Fitting an antibody to a mixed nonpolar and charged surface on a small redox domain

A protein surface that mixes nonpolar and charged side chains asks two things of a binder. The nonpolar groups need to be covered closely, while any charge that is buried with them needs a partner to replace the water it loses. The site studied here posed this problem on the hybrid cluster protein-associated redox disulfide domain-containing protein of Caminicella sporogenes.

The target sequence was: MRYNKDMTISEIVFSDFKTIEVFKKYGLSCLRCLGAETETLEEIARINEINLNKMIEDLNNVGRENACV

The binder was an antibody Fv, with a heavy chain (HC) and a light chain (LC) variable domain: VH: QVQLQESGPGLVKPSETLSLTCTVSGYSISSGYAWGWIRQPPGKGLEWIGSILDSGIAQYNPSLKTRVTISVDTSKNQFSLKLSSVTAADTAVYYCARFRKFFDFATSAGGLAADIWGQGTMVTVSS VL: QSALTQPPSASGSPGQSVTISCTGTSSDMRPNNYVSWYQQHPGKAPKLMIYEDSKRPSGVPDRFSGSKSGNTASLTVSGLQAEDEADYYCSSVHSKAPGVFGGGTKLTVL

Co-folded model of the target and the binder:
Amino acid sequence: MRYNKDMTISEIVFSDFKTIEVFKKYGLSCLRCLGAETETLEEIARINEINLNKMIEDLNNVGRENACV
Amino acid sequence: QVQLQESGPGLVKPSETLSLTCTVSGYSISSGYAWGWIRQPPGKGLEWIGSILDSGIAQYNPSLKTRVTISVDTSKNQFSLKLSSVTAADTAVYYCARFRKFFDFATSAGGLAADIWGQGTMVTVSS
Amino acid sequence: QSALTQPPSASGSPGQSVTISCTGTSSDMRPNNYVSWYQQHPGKAPKLMIYEDSKRPSGVPDRFSGSKSGNTASLTVSGLQAEDEADYYCSSVHSKAPGVFGGGTKLTVL
Repeated sequence: MRYNKDMTISEIVFSDFKTIEVFKKYGLSCLRCLGAETETLEEIARINEINLNKMIEDLNNVGRENACV
Repeated sequence: QVQLQESGPGLVKPSETLSLTCTVSGYSISSGYAWGWIRQPPGKGLEWIGSILDSGIAQYNPSLKTRVTISVDTSKNQFSLKLSSVTAADTAVYYCARFRKFFDFATSAGGLAADIWGQGTMVTVSS
Repeated sequence: QSALTQPPSASGSPGQSVTISCTGTSSDMRPNNYVSWYQQHPGKAPKLMIYEDSKRPSGVPDRFSGSKSGNTASLTVSGLQAEDEADYYCSSVHSKAPGVFGGGTKLTVL
């Protein structure tokens, strides 16, 4: 599991810019307006009523799109 | 005013480890920027080595990834570069830099920009 | 090694405008990857001139402008001055190589 509930959005996006698409999917459209540098995924999911486990699953699947080697 | 200063040996023997430290003054490393290293061989262009967040999460140039480690010490307000198994091809001016992070979910845009640079330090790999 | 192609040189006379291009040569170069531009005088560290494709840091004159269309970013220097003679580098990120520079362009003021 590459991403976890204690990471911030900024840390996750820094690790892989493709994760931006997942955050967009969950309606997190303004990174500068959110606590992207200070709030954890758990806090963001709670405040925005997002299914945390599903979002983490989606984030971890981003790096696996071309795993046909 | 934010300042970055490279320090470390200017001469490294082949097969050994190049080790540099960047001391940050006028700004705290634990402030949400990325911190990293860029090098320039004599007469050649710029090459990104890698960058690190204060949390310890790092990104490296894939061509160097097996030989490079970047570390941060927030208590000393410093970050560092170790490049193992050096050869003459690693001779370059080494810059430390602060990187701004940019993300825009509406356009799915992202990027980094080095907005503050150290003055650079020449490292020569020679016997 | 460079996924970004720049012309090796460019030139213009004082007062004229010069545009330096930066084109992605890889299928991974996306239009939504922000481009930055750096100016480097001989013996000096690079200086950030443009970030987020077209924005100027404080202290950079408005005669430096950036734009991007498709896979090509452009730096335009208008009202050329002698001190604009320098090397210019574009830089971008993408998912497989999160920090790359173009090969650089030597700008000569005639």

Residues are numbered sequentially along each chain, without an antibody numbering scheme, and binder residues carry the label HC or LC. All structures and changes in binding came from computational prediction, and none was measured in a laboratory.

The site was largely helical, with target Phe14 and Phe17 among its nonpolar residues and Glu11, Glu21, Lys24 and the loop residue Glu37 among its charged ones. In the starting design, HC Ala34, Leu53, Ile57 and Leu112 gathered around target Phe14. The CDR-H3 loop laid HC Phe103 and Phe105 across a neighboring nonpolar patch, and LC Val93 met target Phe17. Each trial was made from the best design so far and compared with it.

Trial 1, HC I52N + F102S + F105T + L112Q, was predicted to bind more weakly. The variant could not be placed reliably on the target, so its contacts were unknown. Every edit exchanged a nonpolar side chain for a polar one. HC Phe105 had rested against target Ile9, Ile20, Phe23, Leu28, Ser29 and Leu31, and HC Leu112 against Phe14. Lost nonpolar burial was a plausible cause, although no single edit could be blamed.

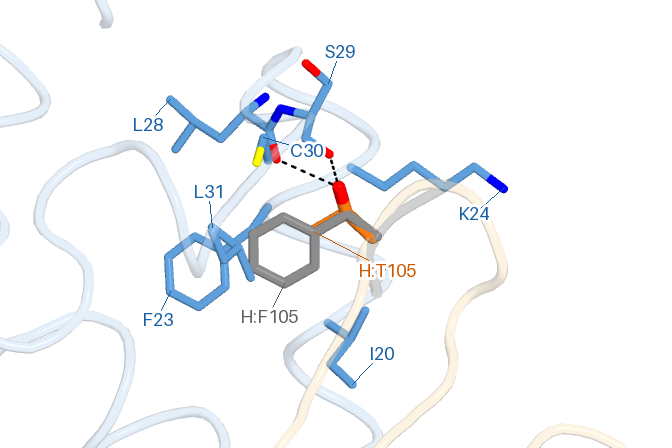
HC F105T near target Ile20, Phe23, Leu28 and Leu31, with the old side chain in gray, the new one in orange and target residues in blue. Dashes in these pictures mark polar contacts in a single prediction; the text follows the consensus of the predictions, so the two can differ.

In trial 2, HC S51R + I52G + L112F with LC V93H, predicted binding was much weaker. Again no dependable complex emerged. HC Ser51 and Ile52 in CDR-H2 had only grazed target Phe14, whereas HC Leu112 had lain against it and LC Val93 against Phe17. Larger side chains may have crowded these rings, and the glycine may have loosened the loop.

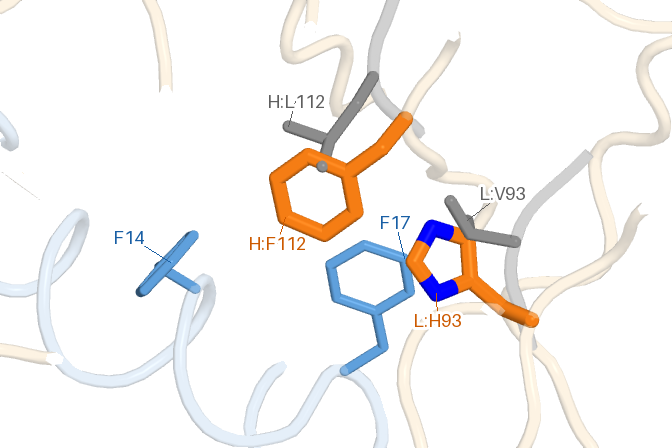
HC L112F and LC V93H beside target Phe14 and Phe17.

Trial 3, HC I52V + F102L + F105Y + G111R, was expected to hurt binding greatly. Its binding geometry remained uncertain. The first three edits were fairly conservative, but the fourth put a long, charged arginine where HC Gly111 had skimmed target Phe17. That made G111R a reasonable suspect, though an untested one.

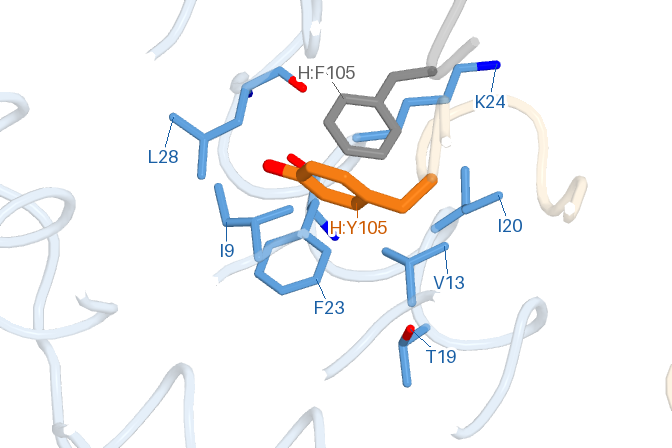
HC F105Y, laid onto the earlier design's pose, near target Ile9, Ile20, Phe23 and Leu28.

Trial 4 combined HC G32Q + K101Y + F103I + A106W and was predicted to diminish binding sharply. HC Lys101 had formed a hydrogen bond to target Ser10 and a salt bridge with Glu37. HC Phe103 had covered target Ser10, Val13, Phe17 and Leu31, and the backbone of HC Ala106 had bonded to Lys24. With so much of CDR-H3 altered and no trustworthy structure, the cause could not be located.

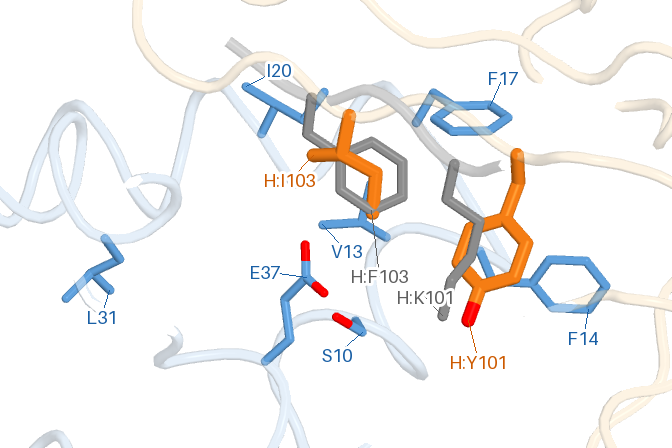
HC F103I and K101Y among target Ser10, Val13, Phe14, Phe17 and Glu37.

With HC I52M + I57V + F105Y + S108N, trial 5 was predicted to bind far more weakly. The edits shortened HC Ile57, which had touched target Glu11 and Phe14, and replaced HC Ser108, which had hydrogen-bonded to Glu21. The variant had no well-defined position on the target, and the old contacts did not explain so large a loss from such modest substitutions.

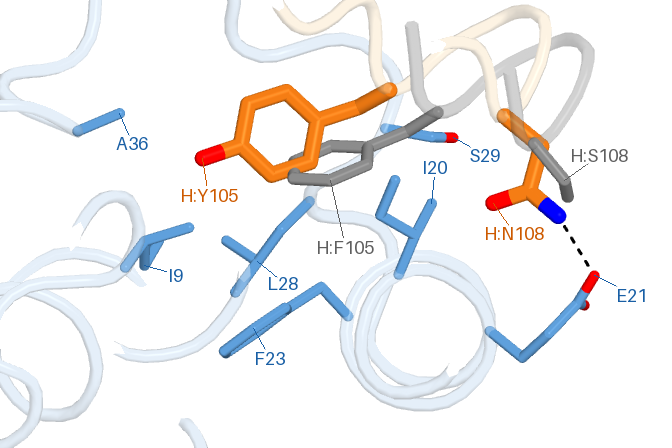
HC F105Y and S108N near target Ile20, Glu21, Phe23 and Leu28.

Trial 6 made HC K101Y alone, and predicted binding was weaker. The tyrosine leaned on target Ser10 and Phe14, but the lysine's hydrogen bond and salt bridge were gone. HC Phe103 also lost target Leu31, and LC Glu52 lost a salt bridge with target Arg32. The rigid ring apparently repaid too little for what it displaced. The starting design remained the best design so far.

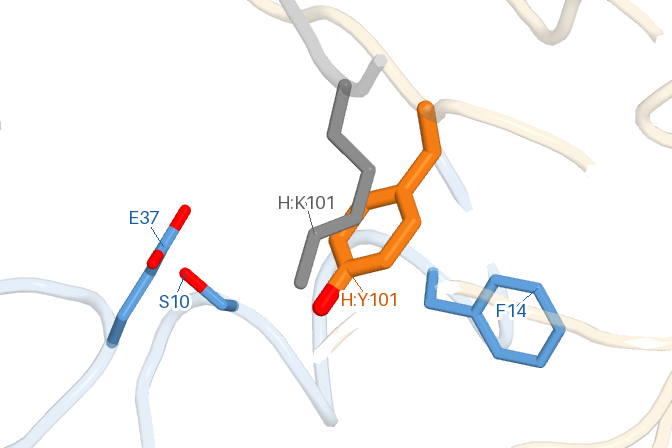
HC K101Y beside target Ser10, Phe14 and Glu37.

Trial 7 made HC K101L alone, and predicted binding was stronger. Leucine gave up the same polar bonds as tyrosine had, but settled against target Ser10 and Phe17. HC Ser51 closed in on target Phe14, while HC Phe103 shifted toward Ile9 and away from Ser10, Phe17 and Leu31. The lysine's salt bridge was therefore dispensable in the model. A branched aliphatic group probably fitted this partly nonpolar space better than either a charge or a flat ring. K101L was carried forward.

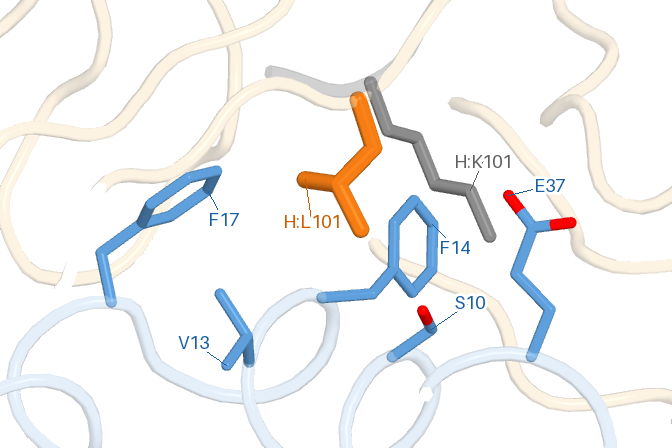
HC K101L among target Ser10, Val13, Phe14, Phe17 and Glu37.

Trial 8, HC L101S, was predicted to bind much more weakly. Where leucine had met target Ser10 and Phe17, serine kept no lasting contact. Removing the lysine's charge was evidently not enough, and the position seemed to need nonpolar bulk of the right size and shape.

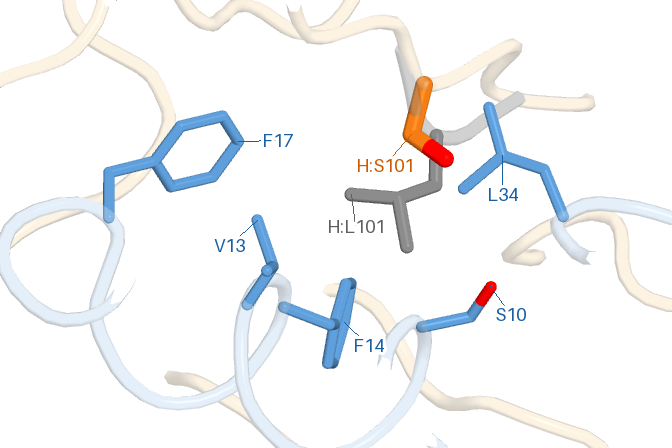
HC L101S near target Ser10, Val13, Phe14 and Phe17.

In trial 9, HC D54L + L101T + F105L + S108A was expected to hurt binding. HC Thr101 still reached target Phe17 but no longer Ser10. HC Leu105 kept Ile20, Phe23, Leu28 and Ser29 while releasing Ile9, Val13 and Lys24, and HC Ala108 could not form the serine's hydrogen bond to Glu21. HC position 54 made no stable contact in either form. Several losses thus coincided, and their shares could not be separated.

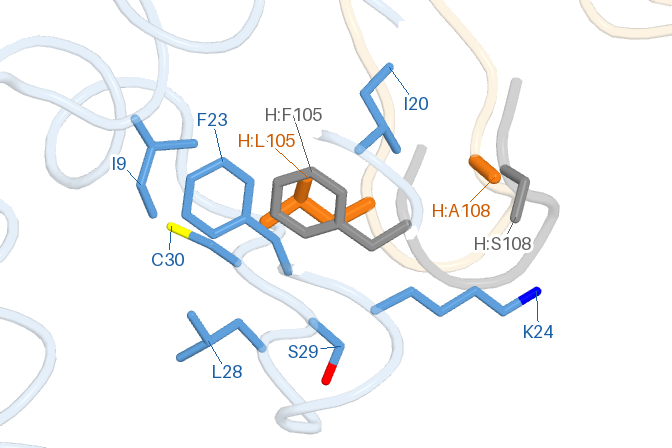
HC F105L and S108A near target Ile20, Phe23, Lys24 and Leu28.

HC F105Y, tested alone in trial 10, left predicted binding essentially unchanged. The tyrosine stayed against target Ile9, Phe23, Leu28 and Ser29, although it lost Val13, Ile20 and Lys24. This tolerance suggested that other edits had driven the losses in trials 3 and 5, with the caveat that those variants still had HC Lys101. The edit was not kept.

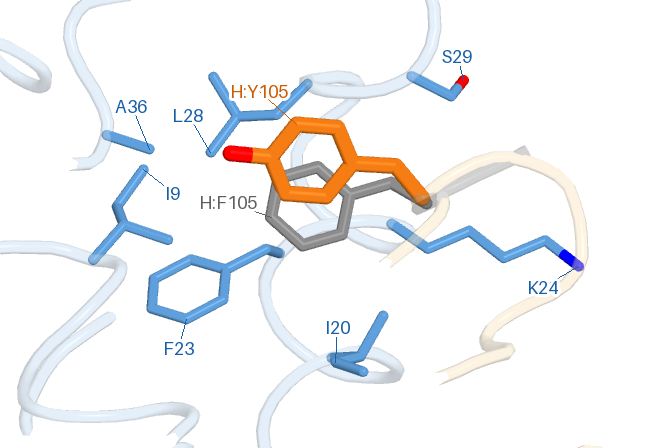
HC F105Y among target Ile9, Ile20, Phe23, Leu28 and Ser29.

For trial 11, HC S55Y + S108N + A109G with LC V93A, predicted binding was far weaker. HC Tyr55 lost the serine's hydrogen bond to target Glu11 and found no replacement contact. HC Asn108 merely brushed target Glu21, where the serine had bonded. HC Gly109 and LC Ala93 kept roughly the contacts of their predecessors, with Ile20 and Phe17 respectively. The lost bonds to the glutamates offered the likeliest explanation, since a short serine can place a hydroxyl where a longer side chain may overshoot.

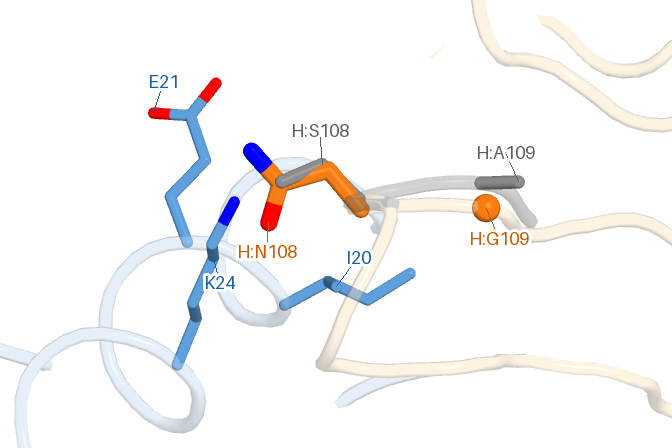
HC S108N and A109G beside target Ile20, Glu21 and Lys24.

Trial 12, HC Q59L + F105T + G111V + L112T, was predicted to diminish binding severely. No reliable arrangement of the complex was found. Leucine could not reproduce the hydrogen bond from HC Gln59 to the backbone of target Ser15. The threonines offered less nonpolar surface than HC Phe105 and Leu112, and valine added bulk near target Phe17. Any of these changes might have contributed.

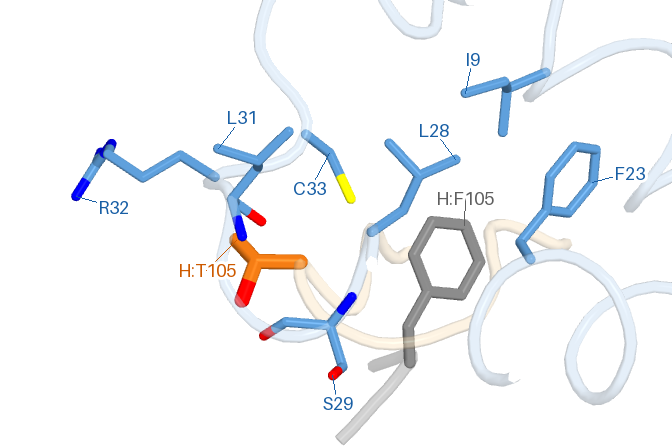
HC F105T, laid onto the earlier design's pose, near target Ile9, Phe23, Leu28 and Leu31.

Trial 13, HC I29D + F105L + G110V with LC G99V, was predicted to boost binding. HC Gly110 had only skimmed target Phe17 and Ile20, and the valine now sat firmly against both. HC Leu105 covered a smaller patch than phenylalanine had, consisting of Ile20, Phe23, Leu28 and Ser29. Nearby, HC Leu101 gained target Phe14 and HC Phe103 regained Ser10, though it lost Ile20. HC Asp29 and LC Val99 made no persistent contact. Filling the gap at position 110 was the most direct explanation, but that edit was not isolated and indirect effects remained possible. All four edits were carried forward.

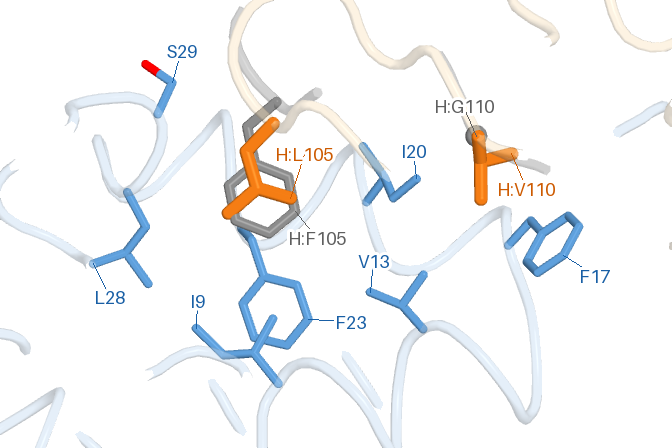
HC F105L and G110V near target Phe17, Ile20, Phe23 and Leu28.

Trial 14 made the reversion HC L105F, and predicted binding was about the same. The ring added target Ile9, Val13 and Leu31 to the leucine's contacts without any evident benefit. It followed that F105L had probably supplied little of the gain in trial 13, and perhaps little of the loss in trial 9. Touching more residues did not by itself make a better design, and the leucine stayed.

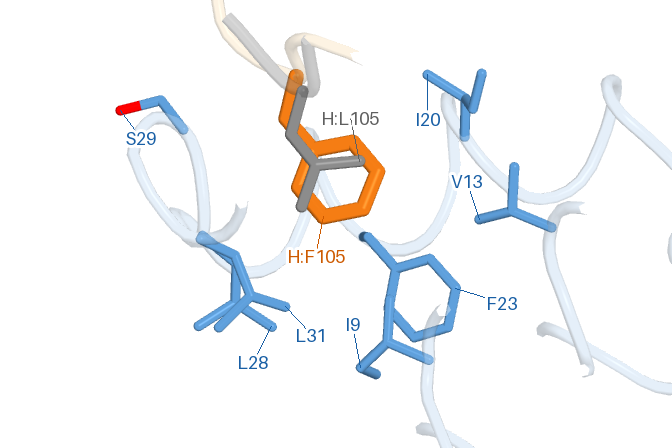
HC L105F among target Ile9, Val13, Ile20, Phe23, Leu28 and Leu31.

In trial 15, HC G32Y + F103Y with LC R30F + S95W, the variant was predicted to bind more weakly. HC Tyr32 lay against target Glu37, and HC Tyr103 added a contact with Ile20 and a hydrogen bond to Ser10. LC Phe30 retained target Phe17, and both it and LC Trp95 reached Lys18. Meanwhile HC Val110 lost target Ile20. The contacts, mostly gains, did not readily explain the outcome, although covering charged residues with rings may have carried a desolvation cost.

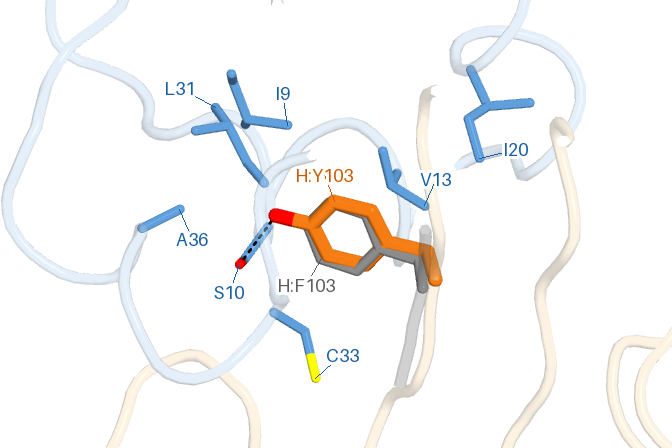
HC F103Y near target Ile9, Ser10, Val13 and Ile20.

The best design overall was that of trial 13, which carried HC I29D + K101L + F105L + G110V and LC G99V. It was predicted to bind far more tightly than the starting design, and its interface was modeled with confidence.

Its sequence was: VH: QVQLQESGPGLVKPSETLSLTCTVSGYSDSSGYAWGWIRQPPGKGLEWIGSILDSGIAQYNPSLKTRVTISVDTSKNQFSLKLSSVTAADTAVYYCARFRLFFDLATSAVGLAADIWGQGTMVTVSS VL: QSALTQPPSASGSPGQSVTISCTGTSSDMRPNNYVSWYQQHPGKAPKLMIYEDSKRPSGVPDRFSGSKSGNTASLTVSGLQAEDEADYYCSSVHSKAPVVFGGGTKLTVL

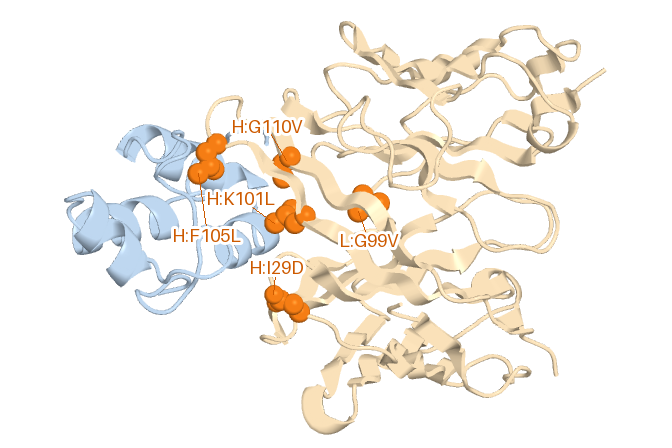
The whole final complex, with the target in pale blue, the binder in pale orange and the side chains that differ from the start as orange spheres.

The predictions favored close nonpolar cover of target Phe14 and Phe17. HC Ala34, Ser51, Leu53, Ile57 and Leu112 surrounded the first ring, while HC Val110 and LC Arg30, Val93 and Pro98 met the second. HC position 101 touched both and showed the clearest preference, with leucine favored over lysine, tyrosine and serine. HC Phe103 covered target Ile9, Ser10 and Val13. HC position 105, facing Ile20, Phe23 and Leu28, accepted leucine, phenylalanine or tyrosine. Valine at HC position 110 was favored as part of a group of edits.

Around this core, the favored design kept polar partners: HC Ser55 for target Glu11, HC Ser108 for Glu21 and Lys24, HC Gln59 for the backbone of Phe14 and Ser15, and HC Arg100 for Glu37. On the weaker evidence of combined edits, the predictions argued against replacing those serines or the glutamine, putting small polar residues at HC positions 105 and 112, enlarging HC Gly111, or adding several aromatic rings at the charged rim.